# Shaping a nanobody against an acylphosphatase

Our target is an acylphosphatase from Methanofollis, with this sequence: MKTIRVRVTGKVQHVGFRACTRKIATTLGIGGAVRNLQNGTVEIDATGDDAVLEKFLGMIYTCPRVVIRDLEIEDLPLSRYAEFSICRETGQ

The site we are looking at spans a helix and a neighbouring strand. Our binder is a nanobody, which starts as: EVQLVESGGRLVRTGGSLRLSCAASGFSIGTNPAGWFRQAPGKEREVVAAILDERGHTWHADFVKGRFTISRDNAKNTVYLQMNSLKPEDTAVYYCAALVRLTPHRRRQYWGQGTQVTVSS

Predicted structure:
Amino acid sequence: MKTIRVRVTGKVQHVGFRACTRKIATTLGIGGAVRNLQNGTVEIDATGDDAVLEKFLGMIYTCPRVVIRDLEIEDLPLSRYAEFSICRETGQ
Amino acid sequence: EVQLVESGGRLVRTGGSLRLSCAASGFSIGTNPAGWFRQAPGKEREVVAAILDERGHTWHADFVKGRFTISRDNAKNTVYLQMNSLKPEDTAVYYCAALVRLTPHRRRQYWGQGTQVTVSS
């Protein structure tokens, strides 16, 4: 079990990507969070076993209105989440 | 360099079958997620089926309900879409795509050029 941070670039904001990501994560039992960043990218924190996280990354690739260009993946210290949530910040 | 080249799209009758092929180069199809998408005129692109991980777990959209089957042949570095019981609403340009690991920390989406499938009544 580990925690990763994924930064997603492409046509990824304002196209339903955060909702799609939450739906996929919930289906797989992944805890974490997804948020829009000011630079136009989306940041995902996700905790799970390696195999489940790989499946998760494969499935976000299939979000229908999203055009993914790149993923950047960083290992983080293990963090546990009760659920997968969408972080919405003032001024988005 | 990474390339994906689709082939096999053509005109078929309702109820017919067709197999699409996607030859990959510059990366291993066996270790990267890959899938088939389609886009009908005036509609948004939609995912049809995918191979999600190295273990070969597959996913198929509900609208293909066991009519389509994604598979791969690692020796030929090729992904396939077997399409059975074709319907006019399956008419679209079909695209192969892959999310390719460039480094342990970076992955990039690549697309093929598309192949036209037309299903006549």

Nothing here is measured: both structures and outcomes are computed predictions. Numbering is sequential along each chain, with no antibody scheme.

At the start, the binder's CDR1, CDR2 and framework lie against the target helix, around G58 and Y61, while CDR3 pairs backbone to backbone with the target strand from R69 to I73. All replacements are in the binder, and each mutant is made from the best design so far, which we call the template.

## 1. D53L, A98Y and R106H

In this model, D53L, A98Y and R106H together appear to leave binding no better or worse. L53 settles against target E54 and K55, but position 98 loses its backbone hydrogen bond to target Y61. H106 trades a salt bridge with target E72 for a hydrogen bond to D70. Gains and losses may cancel, and the template stays.

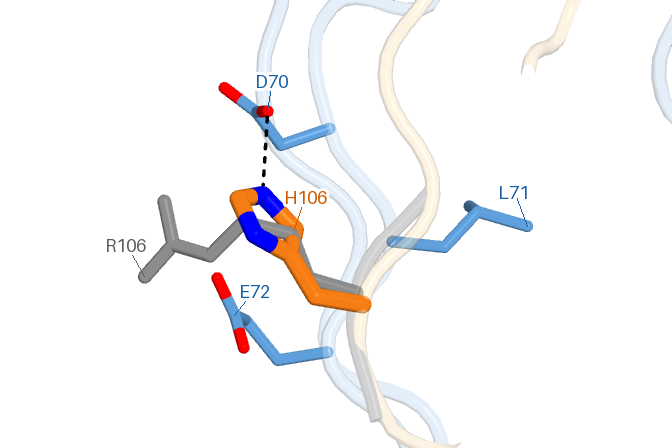
R106H beside target D70, L71 and E72, with the old side chain gray, the new one orange and target residues blue. Throughout, dashed lines are the polar contacts of just the one model drawn; the description keeps to bonds found in a majority of the models.

## 2. R101V

The R101V mutant shows essentially unchanged predicted binding. Valine gives up this CDR3 position's salt bridge with target E54 and finds no lasting contact, so the bridge seems dispensable. We keep the template.

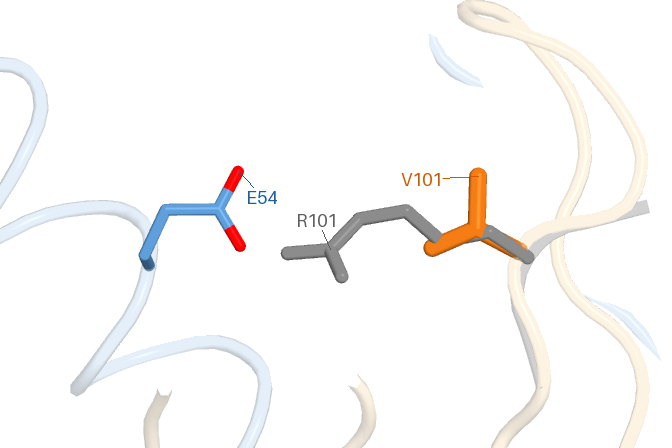
R101V with target E54.

## 3. P33Y, E54S and Q109N

Predicted affinity after P33Y, E54S and Q109N stands above the template's. In CDR1, proline meets target G58, while tyrosine also reaches Y61. In CDR3, N109 keeps glutamine's contacts with target Y61 and R69, and binder position 54 has no steady partner before or after. The added aromatic surface may help, though we cannot separate the replacements. This becomes our template.

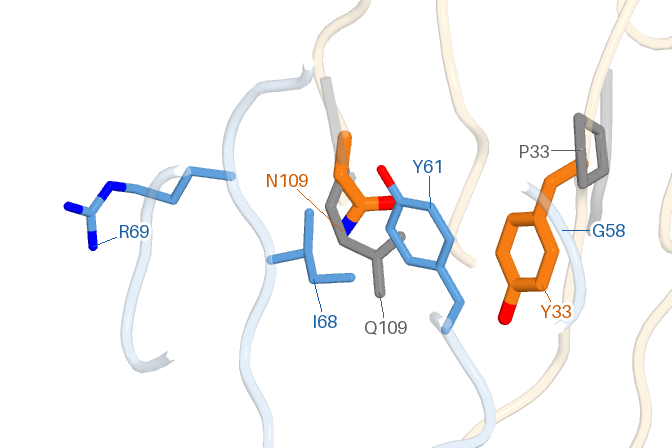
Q109N and P33Y with target G58, Y61, I68 and R69.

## 4. D53Y and N109Q

With D53Y and N109Q, binding is predicted to deteriorate. Y53 largely loses aspartate's contact with target E54, and its neighbour L52 leaves target K55 and M59. Q109 adds a hydrogen bond to target Y61, so a loosened CDR2 is one plausible cause, although either replacement could contribute. Neither is kept.

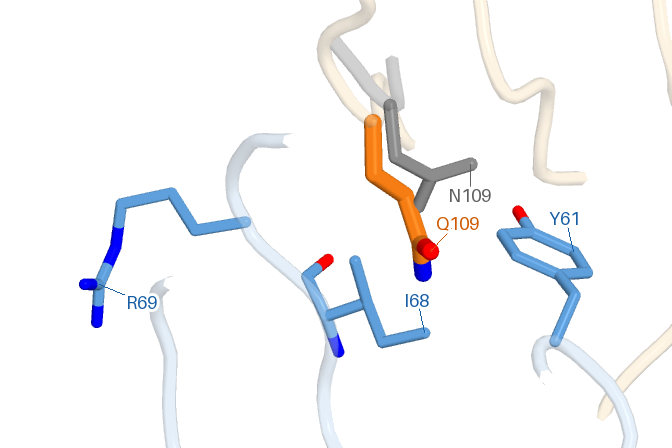
N109Q with target Y61, I68 and R69.

## 5. H105K

Next to the template, the H105K mutant is expected to bind about equally well. Both residues hold target I73 through a backbone hydrogen bond, which presumably asks little of the side chain. H105 stays.

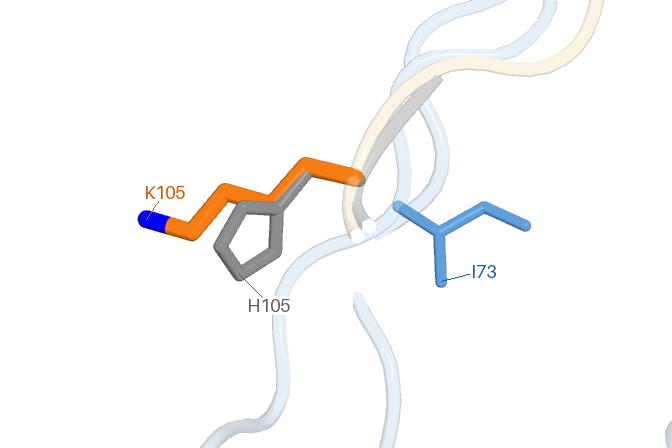
H105K with target I73.

## 6. L52Y and R55V

In the model, L52Y with R55V appears to make a poorer binder. Tyrosine covers the same target residues as leucine, K55, G58 and M59, while valine drops arginine's contact with target A51. Binder H57 also leaves target K55. The larger ring may sit awkwardly on the helix, but its effect is not isolated. The template stands.

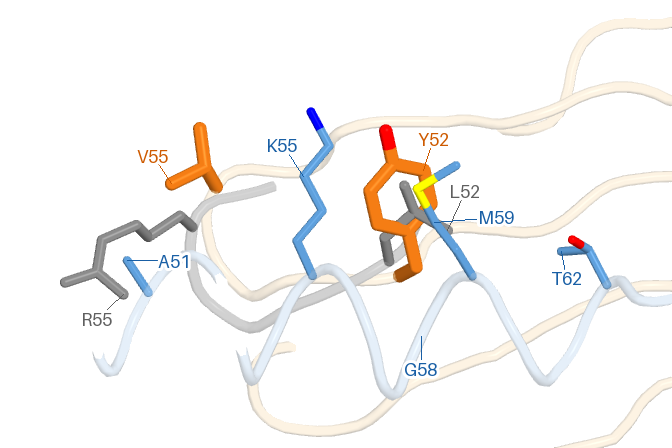
L52Y and R55V with target A51, K55, G58 and M59.

## 7. D53N and R108Y

The mutant carrying D53N and R108Y shows far poorer computed binding. Y108 lies against target R69 and D70 but cannot reproduce arginine's salt bridge to D70. N53 slips off target E54 and only grazes K55. Losing either charge could matter, and we keep neither replacement.

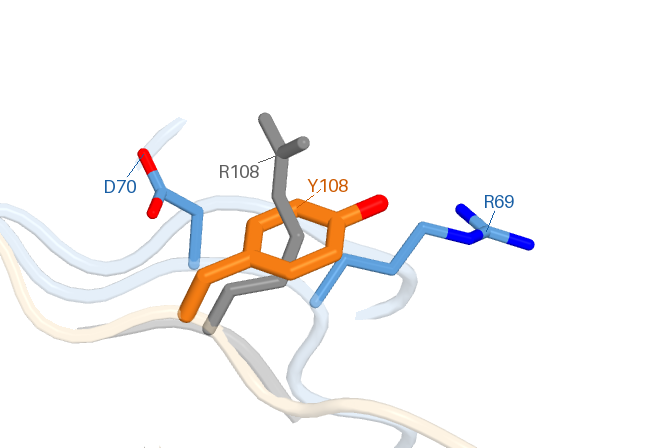
R108Y with target R69 and D70.

## 8. L52I

Modelled affinity after L52I rises above the template's. Isoleucine meets target K55, G58 and M59 just as leucine does, so its own contacts don't explain the gain. Nearby, binder Y33 picks up target E54 and L57, including a hydrogen bond to the E54 backbone, which suggests a subtle reseating on the helix. We carry I52 forward.

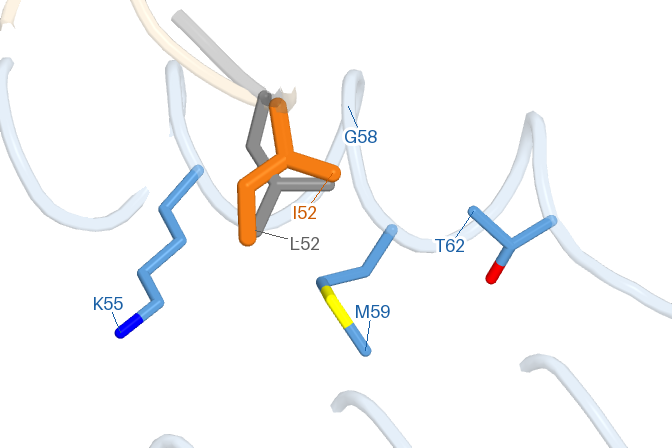
L52I with target K55, G58, M59 and T62.

## 9. Y33W

For the Y33W mutant, binding is expected to weaken. Tryptophan keeps target G58 and Y61 but loses E54 and L57, and its hydrogen bond moves to the G58 backbone. Binder A97 and A98 also lose their backbone bonds to target Y61. The bulkier ring probably fits less well, so Y33 stays.

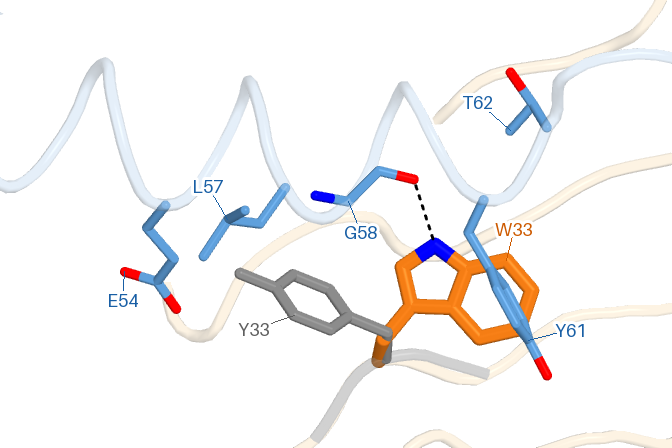
Y33W with target E54, L57, G58 and Y61.

## 10. A34M and G35F

Compared with the template, the mutant with A34M and G35F is predicted to bind better. Both original CDR1 residues merely brush target Y61. Now F35 rests against that ring, while M34 makes no steady target contact and binder Y33 lets go of Y61. Aromatic packing where glycine offers no side chain is an attractive explanation, though methionine could act indirectly. Both enter the template.

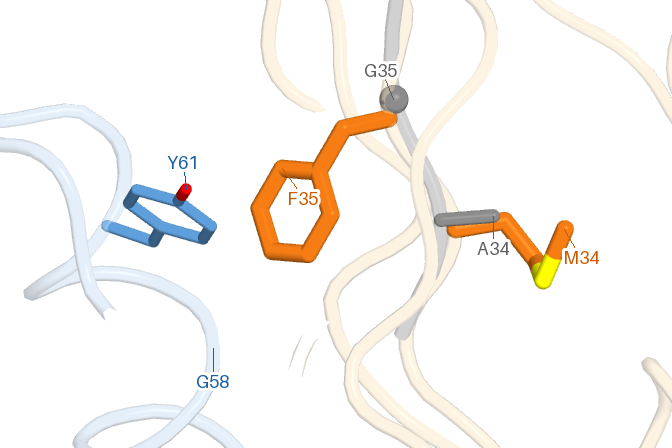
G35F and A34M with target G58 and Y61.

## 11. R107Y and R108H

As modelled, R107Y with R108H leaves binding about where it is. Y107 keeps the backbone pairing with target L71 and extends to I73. H108 replaces the salt bridge to target D70 with hydrogen bonds to D70 and the R69 backbone, so a polar partner may suffice there. The template is unchanged.

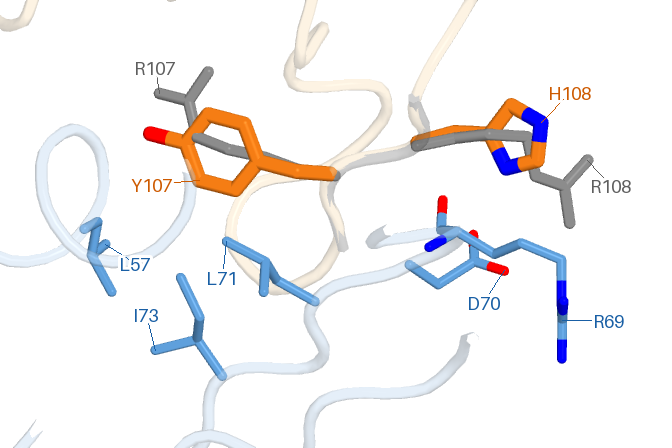
R107Y and R108H with target R69, D70, L71 and I73.

## 12. R107Y

R107Y alone shows much the same predicted binding as the template. Again the backbone bond and packing with target L71 survive, and reaching target I73 brings no evident benefit. Arginine's charge seems unnecessary here, but R107 stays.

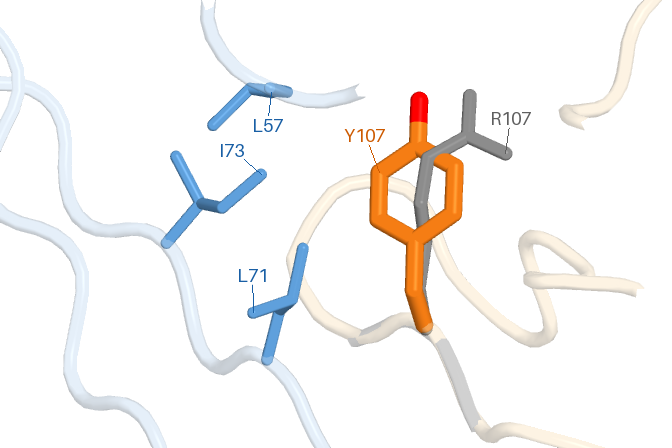
R107Y with target L57, L71 and I73.

## 13. R107G, R108K and N109L

Computed affinity after R107G, R108K and N109L falls far below the template's. The backbone bonds to target L71 and R69 disappear, and lysine, despite its charge, scarcely reaches target D70. Leucine still touches target Y61 but lacks asparagine's hydrogen bonds to Y61 and the I68 backbone. The strand pairing seems to come undone, perhaps helped by glycine's flexibility. We keep none of these.

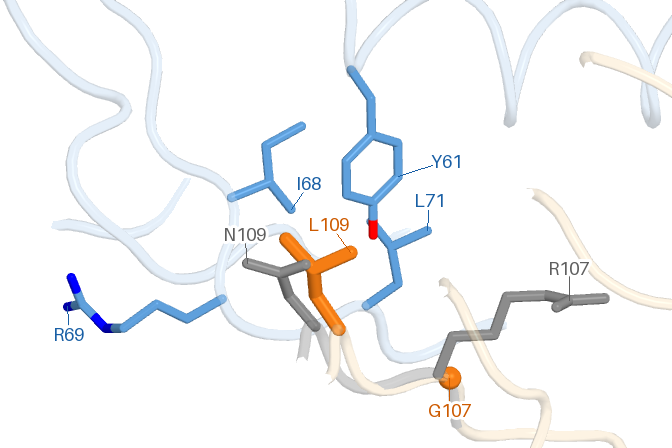
N109L and R107G with target Y61, I68, R69 and L71.

## 14. Y33T and F35G

With Y33T and F35G, predicted binding persists roughly unchanged. Threonine gives up target E54 and L57, keeps G58 and picks up Y61, which G35 now hardly meets. Meanwhile binder A98 gains a backbone bond to target Y61, and binder L99 reaches target L71. These adjustments may offset the missing rings. The template stays.

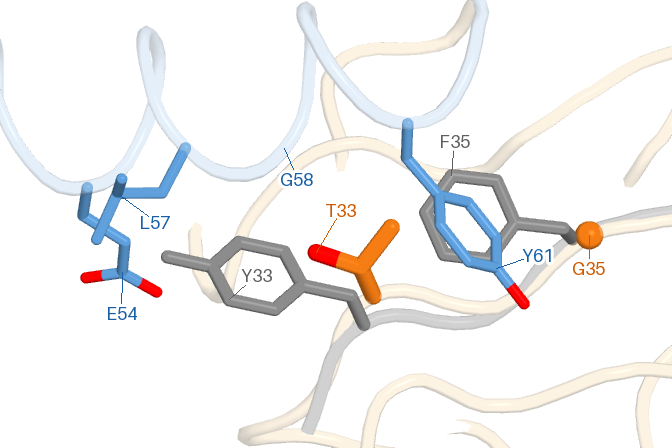
Y33T and F35G with target E54, L57, G58 and Y61.

## 15. I52L

Beside the template, the I52L mutant is modelled to bind about equally well. Both isomers cover target K55, G58 and M59. Isoleucine's earlier advantage may therefore depend on its surroundings, which now include binder M34 and F35. We retain I52.

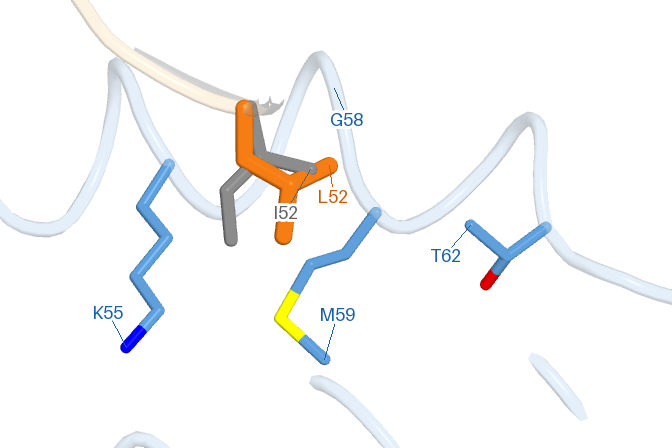
I52L with target K55, G58, M59 and T62.

## 16. N109R

In this model, N109R appears to leave the binder far worse at holding the target. Arginine preserves the backbone pairing with target R69 and still lies against Y61, but the hydrogen bonds to target Y61 and the I68 backbone are gone. Binder F37 also loses target Y61. This junction of helix and strand probably suits a short amide better than a long, charged chain. N109 stays.

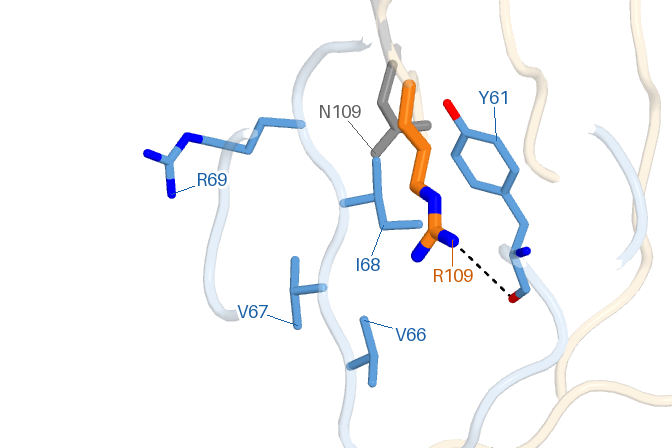
N109R with target Y61, I68 and R69.

## 17. Y33G and D53G

The mutant with Y33G and D53G shows much weaker predicted binding. Neither glycine holds the target: tyrosine's contacts with target E54, L57 and G58 vanish, as does aspartate's with E54. Binder S54 also loses its hydrogen bonds to target E54. Removing both side chains seems to release this end of the helix, and we keep the template.

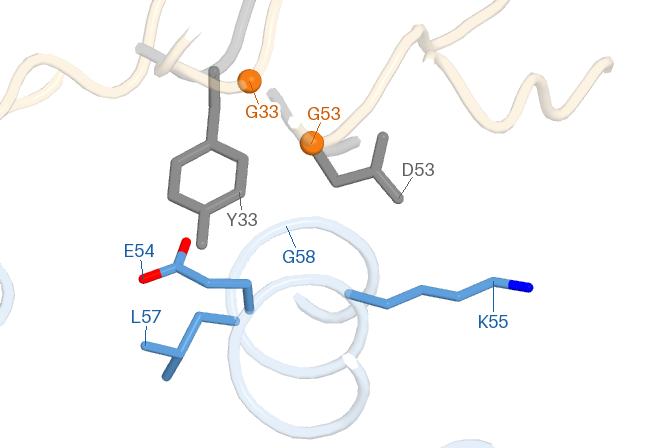
Y33G and D53G with target E54, K55, L57 and G58.

## 18. Y33H

Expected affinity after Y33H stands far below the template's. Histidine keeps the bond to the target E54 backbone and adds one to its side chain, but it misses target L57, and binder S54 loses its bonds to target E54. Histidine may disturb that polar network. Losing L57 is unlikely to be the whole story, since the threonine mutant tolerates it. Y33 stays.

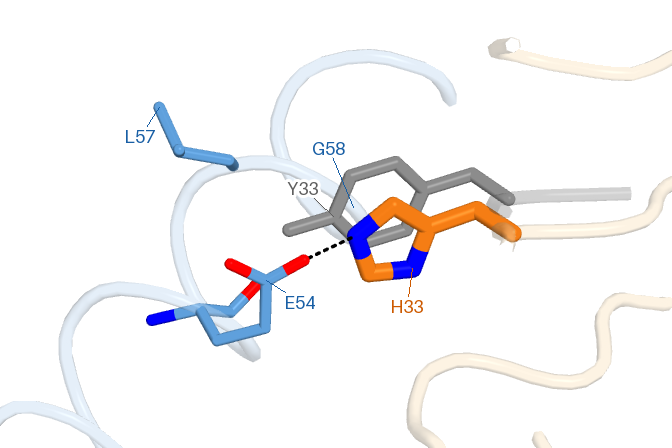
Y33H with target E54, L57 and G58.

## What this target wants

The best design overall is mutant 10, predicted to bind far better than the start, with a confidently modelled interface. It carries P33Y, A34M, G35F, L52I, E54S and Q109N: EVQLVESGGRLVRTGGSLRLSCAASGFSIGTNYMFWFRQAPGKEREVVAAIIDSRGHTWHADFVKGRFTISRDNAKNTVYLQMNSLKPEDTAVYYCAALVRLTPHRRRNYWGQGTQVTVSS

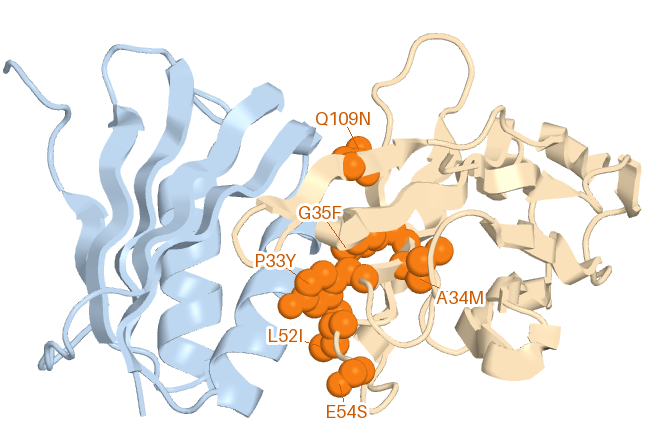
The whole final complex, with the target pale blue, the binder pale orange and side chains that differ from the start as orange spheres.

Along the target helix, the predictions favor tyrosine at binder position 33 and an aliphatic residue, isoleucine or leucine, at 52, with binder D53 and S54 meeting target E54. Binder F35, F37 and L99 give target Y61 hydrophobic company, although threonine at 33 with glycine at 35 does about as well.

Along the target strand, they favor intact backbone pairing through binder positions 105, 107 and 109. The side chains at 105 and 107 have some freedom, while 108 seems to want a partner for target D70, such as arginine or histidine. At 109 the preference is asparagine, which links helix and strand.

Finally, the predictions argue against tryptophan or histidine at binder position 33 and arginine at 109, and against combined replacements that strip the side chains from 33 and 53 or loosen CDR3 from the strand.